# Nanobody variants against an archaeal ferredoxin

The target was a ferredoxin from a Candidatus Aenigmatarchaeota archaeon.

Target sequence: MSQNINEKYEHDRAARKTFKLRIIYNKKGCIAAGHCVLSDPYDFTLDEEFKADLKESKEGEGAQKGVFFKDIETTEPHLVMNAARTCTPKVIAVMDLETGKRIA

Starting nanobody (VHH), numbered sequentially along the chain: QVQLQESGGGLVQAGGSLRLSCAASGTISRIAISGWYRQAPGKEREFVATIRSDGIAHYADSVKGRFTISRDNAKNTVYLQMNSLKPEDTAVYYCAVIEVLRGGSRSTYPYWGQGTQVTVSS

Here is the predicted structure of the unmutated complex.
Amino acid sequence: MSQNINEKYEHDRAARKTFKLRIIYNKKGCIAAGHCVLSDPYDFTLDEEFKADLKESKEGEGAQKGVFFKDIETTEPHLVMNAARTCTPKVIAVMDLETGKRIA
Amino acid sequence: QVQLQESGGGLVQAGGSLRLSCAASGTISRIAISGWYRQAPGKEREFVATIRSDGIAHYADSVKGRFTISRDNAKNTVYLQMNSLKPEDTAVYYCAVIEVLRGGSRSTYPYWGQGTQVTVSS
């Protein structure tokens, strides 16, 4: 089931399905290499220290300080999924809010 | 707008070397990060190397010690020196840059080249 998740999302994208996703971004782990912005410029920008910022996100509290959260509705889920896959694995997670599963 | 043109790809024997170039042209504000990515048939695009405007470079583990990224600011060109090439390095290599637009906010935009084929034969 978890294998070929790209194929499922590619198929559903071609059918123009809307996805409800949660982006979870741990900025403390960012190595400032620009991967997120290159893959998903709609959700990520660079700060003055070359680290990615998750646009229009909320920072967590307490133990989640430095972790940023954003819920989106998109017909292009592959963009943020590719950002999560190409960046350091510890910094971006993508959750499908309808299934409750992590998809990247 | 920024246009990117890669060159320097080709066929090379394993153990050989190639130098890729990526020339940036057009209206350019500030390039914060330049980089190289690659994609082999049937695989996802993968990170190869990036270089920040302050000179700090990052490399994928698979290419460390063999590849070197550099910039020539006078020519608006980024290079990838690839040594000790292996058949597994065979891919289309894409240049990418992140431009920072000046204004009241941090506005960044990525540009991608069209790609250049690198083929490493055994």
């Amino acid at each position: 089931m978890s294998q070929n998740i790209n194929e499922k999302y590619e198929h559903d994208r071609a059918a123009r399905k809307t996805f409800k996703l949660r982006i979870i971004y741990n900025k403390k782990g960012c190595i400032a290499a620009g991967h997120c912005v290159l893959s998903d410029p709609y959700d990520f920008t660079l700060d003055e220290e070359f680290k990615a910022d998750l646009k229009e996100s909320k920072e967590g509290e307490g133990a989640q300080k430095g972790v940023f959260f954003k819920d989106i509705e998109t017909t292009e889920p592959h963009l943020v999924m590719n950002a999560a896959r190409t960046c350091t694995p510890k910094v971006i997670a993508v959750m499908d809010l309808e299934t409750g599963k992590r998809i990247a | 707008q920024v246009q990117l043109q890669e060159s320097g790809g080709g066929l090379v024997q394993a153990g050989g070397s190639l130098r890729l170039s990526c020339a940036a042209s057009g209206t350019i504000s500030r390039i914060a990060i330049s980089g190289w990515y690659r994609q082999a048939p049937g695989k996802e695009r993968e990170f190869v190397a990036t270089i920040r405007s302050d000179g700090i470079a990052h490399y994928a583990d698979s290419v460390k010690g063999r590849f070197t990224i550099s910039r020539d600011n006078a020519k608006n060109t980024v290079y990838l020196q690839m040594n000790s090439l292996k058949p597994e390095d065979t891919a289309v290599y894409y240049c990418a840059v992140i431009e920072v637009l000046r204004g009241g906010s941090r506005s960044t935009y990525p540009y991608w080249g069209q790609g250049t084929q690198v083929t490493v034969s055994s």

Every structure and binding outcome described here was computed, and none was measured.

## CDR1 and CDR2 around target Phe50

After the mutation D54E, the binder showed a predicted loss in affinity relative to the reference, which was initially the starting design. Asp54 in CDR2 had rested against target Phe50, whereas Glu54 only grazed it. Binder Tyr37 gained packing with target His35, but binder Thr108 lost its contact with target Leu46. Because the charge was unchanged, the longer side chain may simply have fitted less well beside the ring. Asp54 was retained.

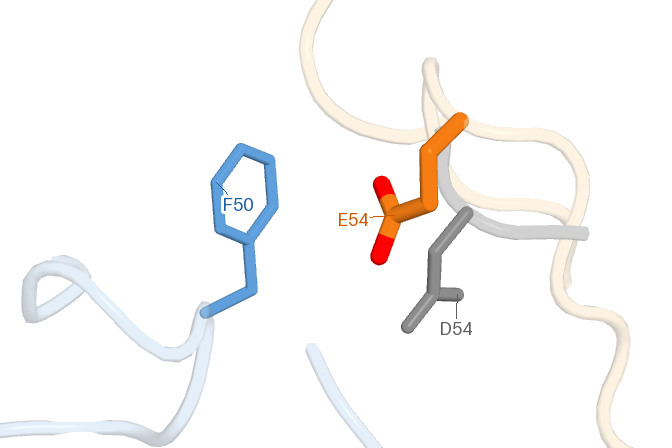
D54E beside target Phe50, with the old side chain in gray, the new one in orange and target residues in blue. Throughout, dashed lines are the polar contacts of just the one model drawn; the text counts only contacts that most of the models share.

With I31K and I33L together in CDR1, predicted binding went up. Binder Ile31 had made no consistent contact, while Lys31 hydrogen-bonded to the backbone of target Glu48. Binder Ile33 had lain against target Leu46 and Phe50, and Leu33 met target Gly34, Leu38 and Leu46 in a shifted pose. Binder Val100 settled onto target Leu46, Glu48 and Phe50, although binder Asp54, Ile98 and Thr108 gave up contacts. A hydrogen-bond donor at the edge and a reshaped aliphatic side chain on the hydrophobic patch could each have helped. Both mutations were carried forward in the new reference.

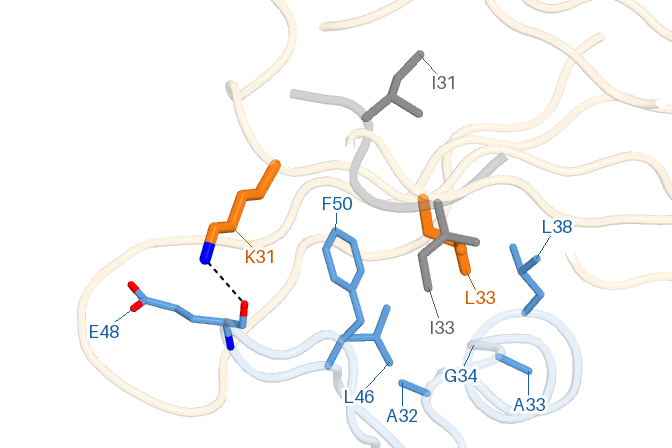
I33L and I31K with nearby target residues, including Gly34, Leu38, Leu46, Glu48 and Phe50.

Were R52M adopted, the target was predicted to be held more weakly. Arginine and methionine at this CDR2 position both lay against target Phe50, but the pose moved. Binder Leu33, Tyr37 and Ala96 gained packing, while binder Thr50 and His58 lost their contacts with target Ala33, and the backbone of binder Gly103 lost a hydrogen bond to target Glu48. The cost may therefore have come from the repositioning more than from methionine's fit against the ring. The reference was unchanged.

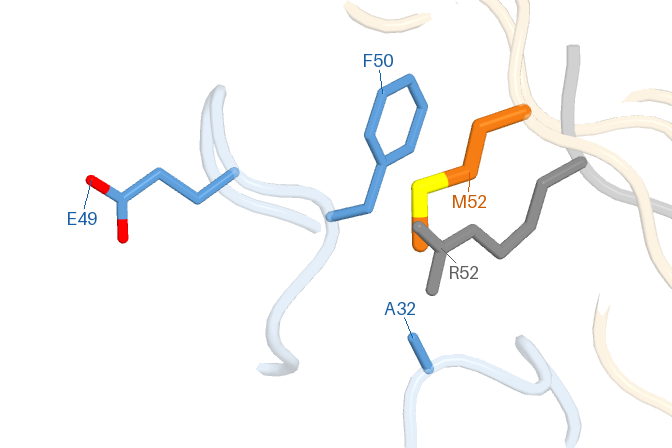
R52M near target Ala32, Glu49 and Phe50.

## CDR3 and its neighbors along target Leu38 to Glu48

The takeaway for R52M combined with the CDR3 mutations L101Q and P110Y was that predicted binding improved. Met52 again took over arginine's contact with target Phe50. Binder Leu101 had only brushed target Glu48, whereas Gln101 packed against target Thr45 and formed a main-chain hydrogen bond with the backbone of target Leu46. Tyr110 covered target Leu38 and Pro41 as proline had, but with a broader side chain.

The pose shifted, giving binder Arg30 and Lys31 salt bridges to target Glu48 and bringing Lys31 against target Phe50. Binder Leu33 left target Gly34, and binder Thr50 and His58 again lost contacts with target Ala33. Since R52M alone had been unfavorable, the gain probably depended on one or both CDR3 mutations. All three entered the reference.

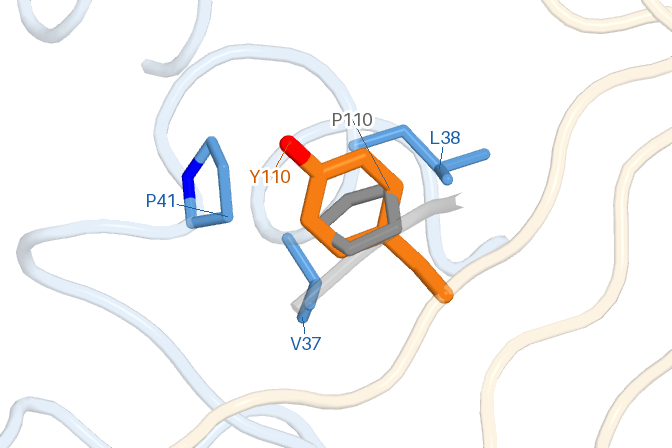
P110Y beside target Val37, Leu38 and Pro41.

Predicted binding with S53L, A96S and Q101R worsened sharply. The complex could not be modelled with confidence, so only the former contacts were known. Binder Ser53 in CDR2 had skimmed target Phe50, binder Ala96 had sat against target Leu38, and binder Gln101 had engaged target Thr45 and Leu46. A hydroxyl facing the leucine or added bulk at the other sites might have disturbed the fit. The mutations were not separated, and none was kept.

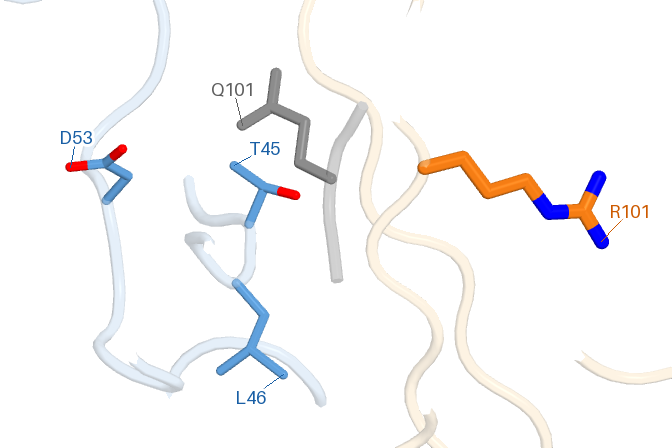
Q101R near target Thr45, Leu46 and Asp53, with the variant laid onto the reference pose.

When the binder underwent L33T and E99S, its complex with the target was predicted to form much less readily. No reliable pose emerged. Binder Leu33 had spanned target Leu46 and Phe50, while Glu99 in CDR3 had made only glancing contact with Leu46. A shorter, more polar threonine would be expected to cover these hydrophobic residues poorly, although a contribution from E99S could not be excluded. The variant was discarded.

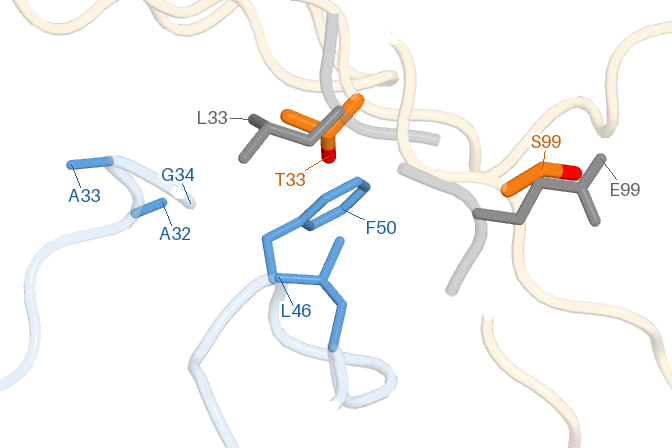
L33T and E99S near target Gly34, Leu46 and Phe50, with the variant laid onto the reference pose.

After R102K, the binder showed a predicted gain in affinity over the reference. Arg102 in CDR3 had no stable partner, and Lys102 only just reached target Glu48. The backbone of binder Ser107 gained a hydrogen bond to target Thr45, while binder Gln101 stopped packing there and the salt bridges from binder Arg30 and Lys31 to Glu48 disappeared. These contacts did not clearly explain the gain, but they suggested that the salt bridges were dispensable. This variant became the reference.

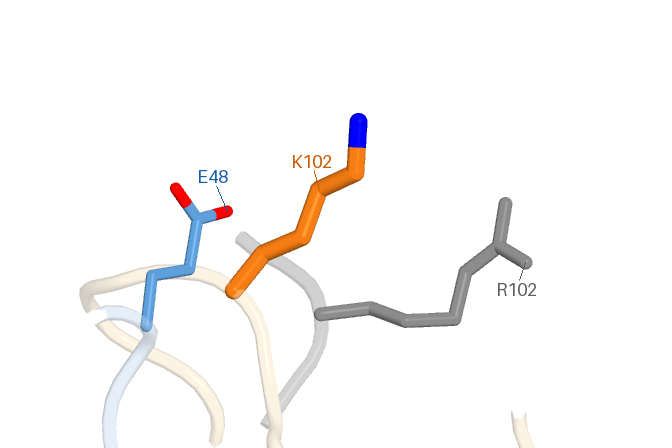
R102K beside target Glu48.

## Contacts around target Ala32, Ala33 and Leu46

With T50V, predicted binding went down steeply. Binder Thr50 in CDR2 had hydrogen-bonded to the backbone of target Ala32 and packed against target Ala33, and the variant had no dependable pose. Valine resembles threonine in shape but has a methyl group in place of the hydroxyl. This single mutation therefore pointed to the hydrogen bond as an important part of threonine's contribution. Thr50 was retained.

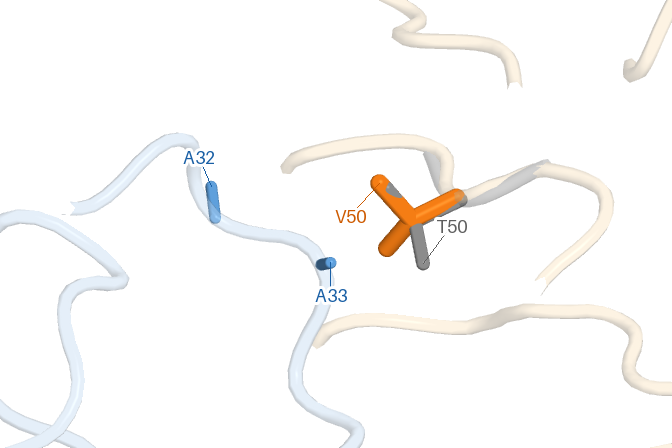
T50V near target Ala32 and Ala33, with the variant laid onto the reference pose.

Were T50N and H58L adopted in CDR2, the target was predicted to be held far more weakly. Asn50 hydrogen-bonded to the backbones of target Ala32 and Ala33 but lacked threonine's packing on Ala33. Binder His58 had lightly touched target Ile31 and Ala32, whereas Leu58 packed against target Ile31 and Ala33. Meanwhile, binder Arg45 in the framework lost its packing on target His35 and its hydrogen bonds to His35 and target Ser39. The local gains apparently did not offset these losses, and neither mutation was kept.

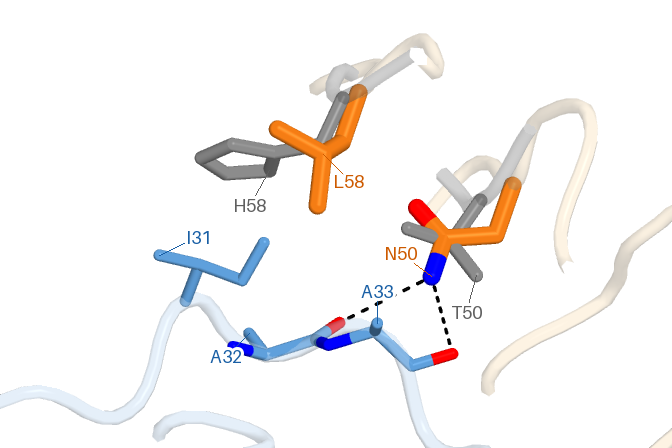
T50N and H58L beside target Ile31, Ala32 and Ala33.

The takeaway for L33Q was that predicted binding deteriorated greatly. With glutamine replacing the leucine that had covered target Leu46 and Phe50, the binder could not be placed confidently. An amide on this nonpolar surface would probably give up contact with water without finding a hydrogen-bond partner. The result agreed with the earlier threonine variant, this time with no accompanying mutation. Leu33 stayed in the reference.

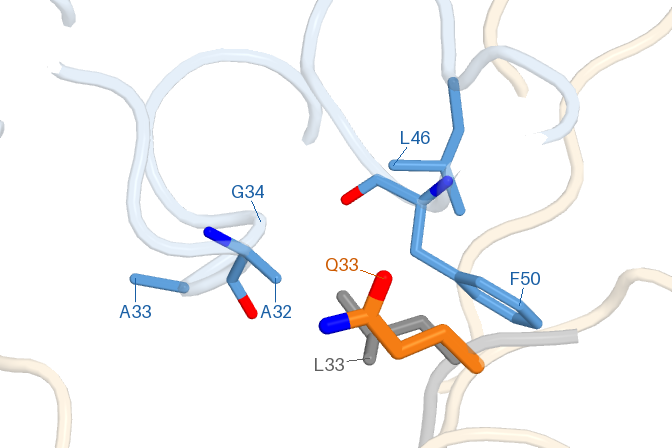
L33Q near target Gly34, Leu46 and Phe50, with the variant laid onto the reference pose.

Predicted binding with S53D and I98F worsened markedly. Binder Asp53 lost serine's faint contact with target Phe50. Ile98 in CDR3 had nestled among target Gly34, Val37, Leu38 and Leu46, and Phe98 kept these neighbors except Val37. New contacts joined binder Val100 to target Asp47, binder Arg106 to target Asp53, and binder Thr108 to the target Leu46 backbone. However, binder Leu33 and Gln101 lost their hold on Leu46, and binder Arg45 no longer packed on target His35. The larger ring may have displaced these neighbors, although its effect was not isolated. The reference stood.

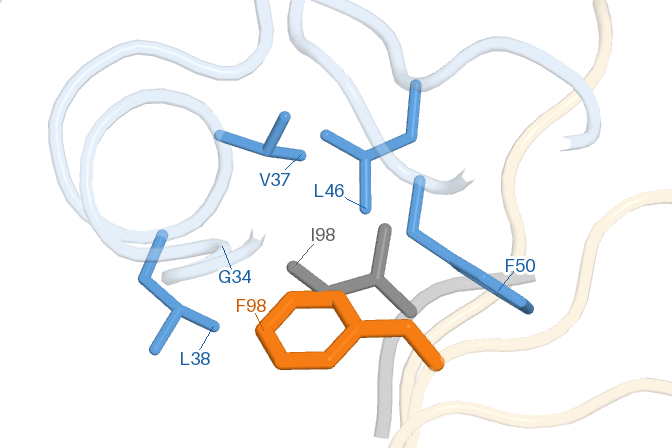
I98F among target Gly34, Val37, Leu38, Leu46 and Phe50.

When the binder underwent M52R, I56K and Q101L, the complex was predicted to form far less readily. Arg52 preserved methionine's contact with target Phe50, and position 56 in CDR2 had no regular partner as either isoleucine or lysine. Leu101 lost the backbone pairing with target Leu46 and merely brushed target Glu48. In the shifted pose, binder Phe47 met target His35 and binder Thr50 and His58 engaged target Ala33, but binder Tyr37 and Arg45 lost hydrogen bonds to Ala33 and His35, respectively. The result was consistent with Gln101 helping to seat CDR3, without proving it. The variant was dropped.

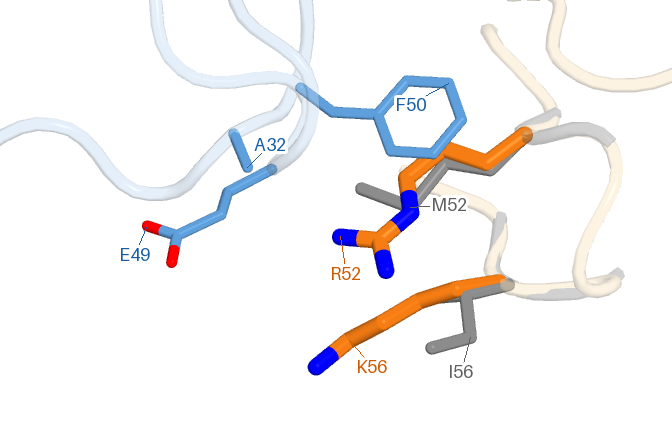
M52R and I56K near target Ala32, Glu49 and Phe50, with the reference binder laid onto the new pose.

After L33F and I98L, the binder showed a large predicted loss in affinity relative to the reference. No trustworthy pose was obtained. Binder Leu33 and Ile98 had both pressed against target Leu46, with Leu33 extending to target Phe50 and Ile98 to target Gly34, Val37 and Leu38. Both replacements were hydrophobic, suggesting that side-chain size or branching also mattered on this patch. Neither was carried forward.

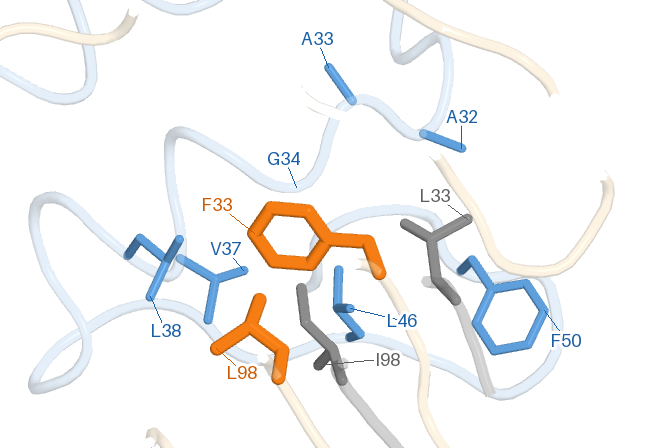
I98L and L33F with nearby target residues, including Val37, Leu38, Leu46 and Phe50.

With L33F and H58E, predicted binding went down substantially. The pose was again uncertain. The mutations replaced the packing of binder Leu33 on target Leu46 and Phe50 and the light contact of binder His58 with target Ile31 and Ala32. A second loss involving Phe33 suggested that the ring was too bulky, although it was never tested alone and a carboxylate at position 58 might also have been costly. The reference was unchanged.

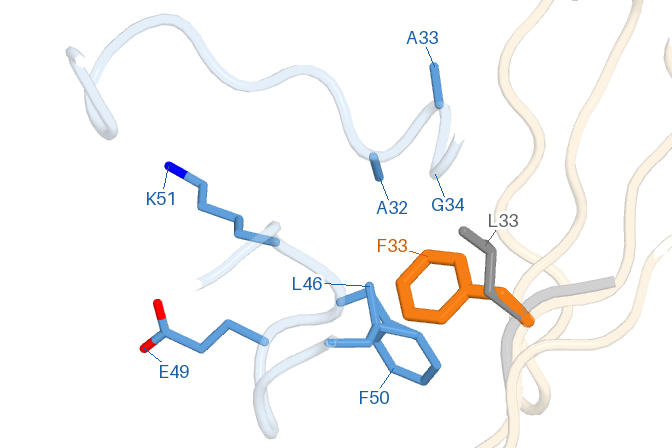
L33F near target Gly34, Leu46 and Phe50, with the variant laid onto the reference pose.

## CDR3 against target Thr45 and Lys55

Were S107G and T108S adopted, the target was predicted to be held much more weakly. The backbone of binder Ser107 had hydrogen-bonded to target Thr45, whereas Gly107 only skimmed Thr45 and target Lys55. Binder Thr108 had packed on target Pro41 and Thr45 and hydrogen-bonded to Thr45, Lys55 and the backbones of Pro41 and target Phe44. Ser108 still engaged Thr45 and reached the target Leu46 backbone, but let go of the others. Binder Arg106 also lost its backbone hydrogen bond to Lys55 and its salt bridge and packing with target Glu56. Glycine's flexibility and the missing threonine methyl group may have loosened this segment. Both mutations were discarded.

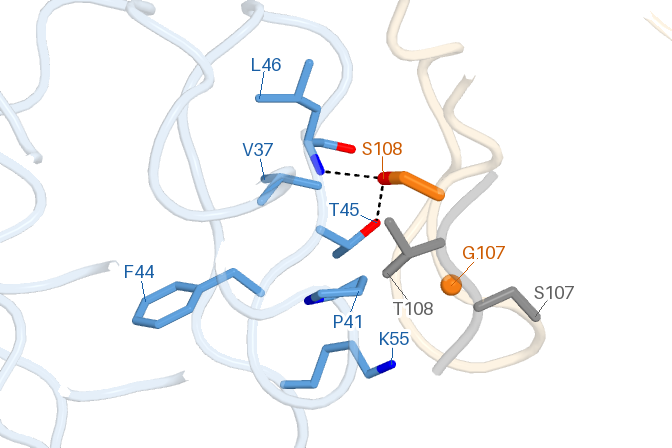
T108S and S107G with nearby target residues, including Pro41, Phe44, Thr45, Leu46 and Lys55.

The takeaway for A96P and S107G was that predicted binding deteriorated severely. The variant gave no credible pose. Binder Ala96 had contacted target Leu38, and binder Ser107 had bonded through its backbone to target Thr45. Proline lacks a backbone NH and could have distorted the strand at the base of CDR3, while glycine may again have loosened the loop. Their effects could not be separated, and neither was kept.

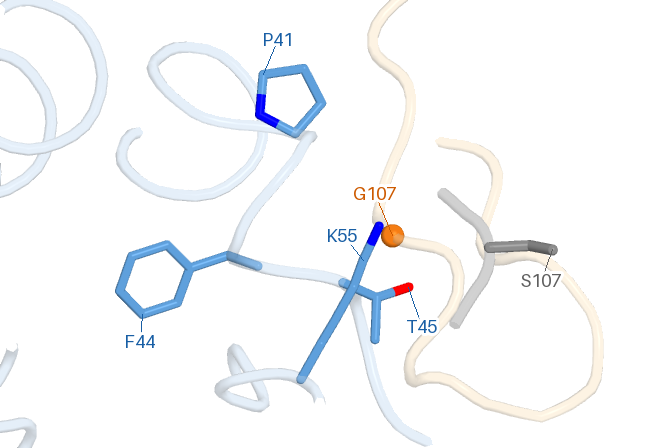
S107G near target Pro41, Phe44, Thr45 and Lys55, with the variant laid onto the reference pose.

## The resulting interface

The best design overall carried I31K, I33L, R52M, L101Q, R102K and P110Y. It was predicted to bind far better than the starting design, and its interface was modelled with confidence.

Final sequence: QVQLQESGGGLVQAGGSLRLSCAASGTISRKALSGWYRQAPGKEREFVATIMSDGIAHYADSVKGRFTISRDNAKNTVYLQMNSLKPEDTAVYYCAVIEVQKGGSRSTYYYWGQGTQVTVSS

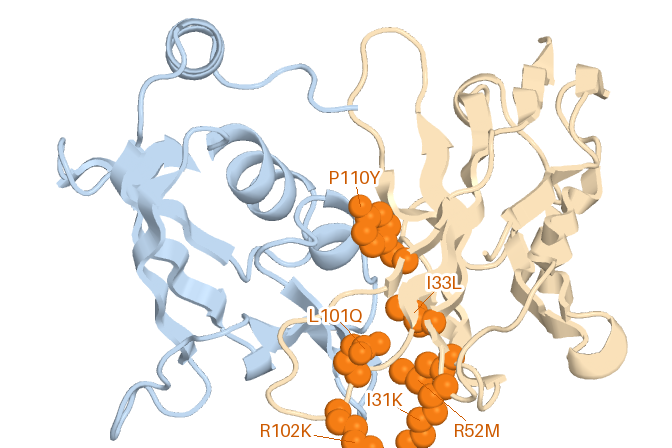
The final complex, with the target in pale blue, the binder in pale orange and side chains that differ from the start as orange spheres.

The predictions favored closely fitting nonpolar side chains over target Leu38, Leu46 and Phe50. Binder Leu33, Ile98 and Val100 supplied aliphatic packing at the center, with Ala96, Tyr110 and Trp112 covering Leu38. Binder Lys31 and Met52 flanked Phe50, although methionine was favored only alongside L101Q and P110Y.

Around this patch, the predictions favored well-placed hydrogen bonds, often to the target backbone. Binder Thr50 offered both a hydroxyl to target Ala32 and packing on target Ala33. In the framework, Tyr37 and Arg45 engaged target Ala33, His35 and Ser39, and Glu44 formed a salt bridge with target Arg85. In CDR3, the Gln101 backbone paired with target Leu46, while Arg106, Ser107 and Thr108 held the region around target Pro41, Thr45, Lys55 and Glu56. Lysine was preferred to arginine at binder position 102 despite little direct contact.

The clearest changes to avoid, each computed alone, were glutamine at binder position 33, valine at 50 and, less severely, glutamate at 54 in the starting design. Combined mutations also argued, less conclusively, against aromatic rings at 33 or 98, serine or proline at 96, and glycine at 107. Added hydrogen bonds or salt bridges were not enough when the variant also gave up established contacts with target His35 or Leu46.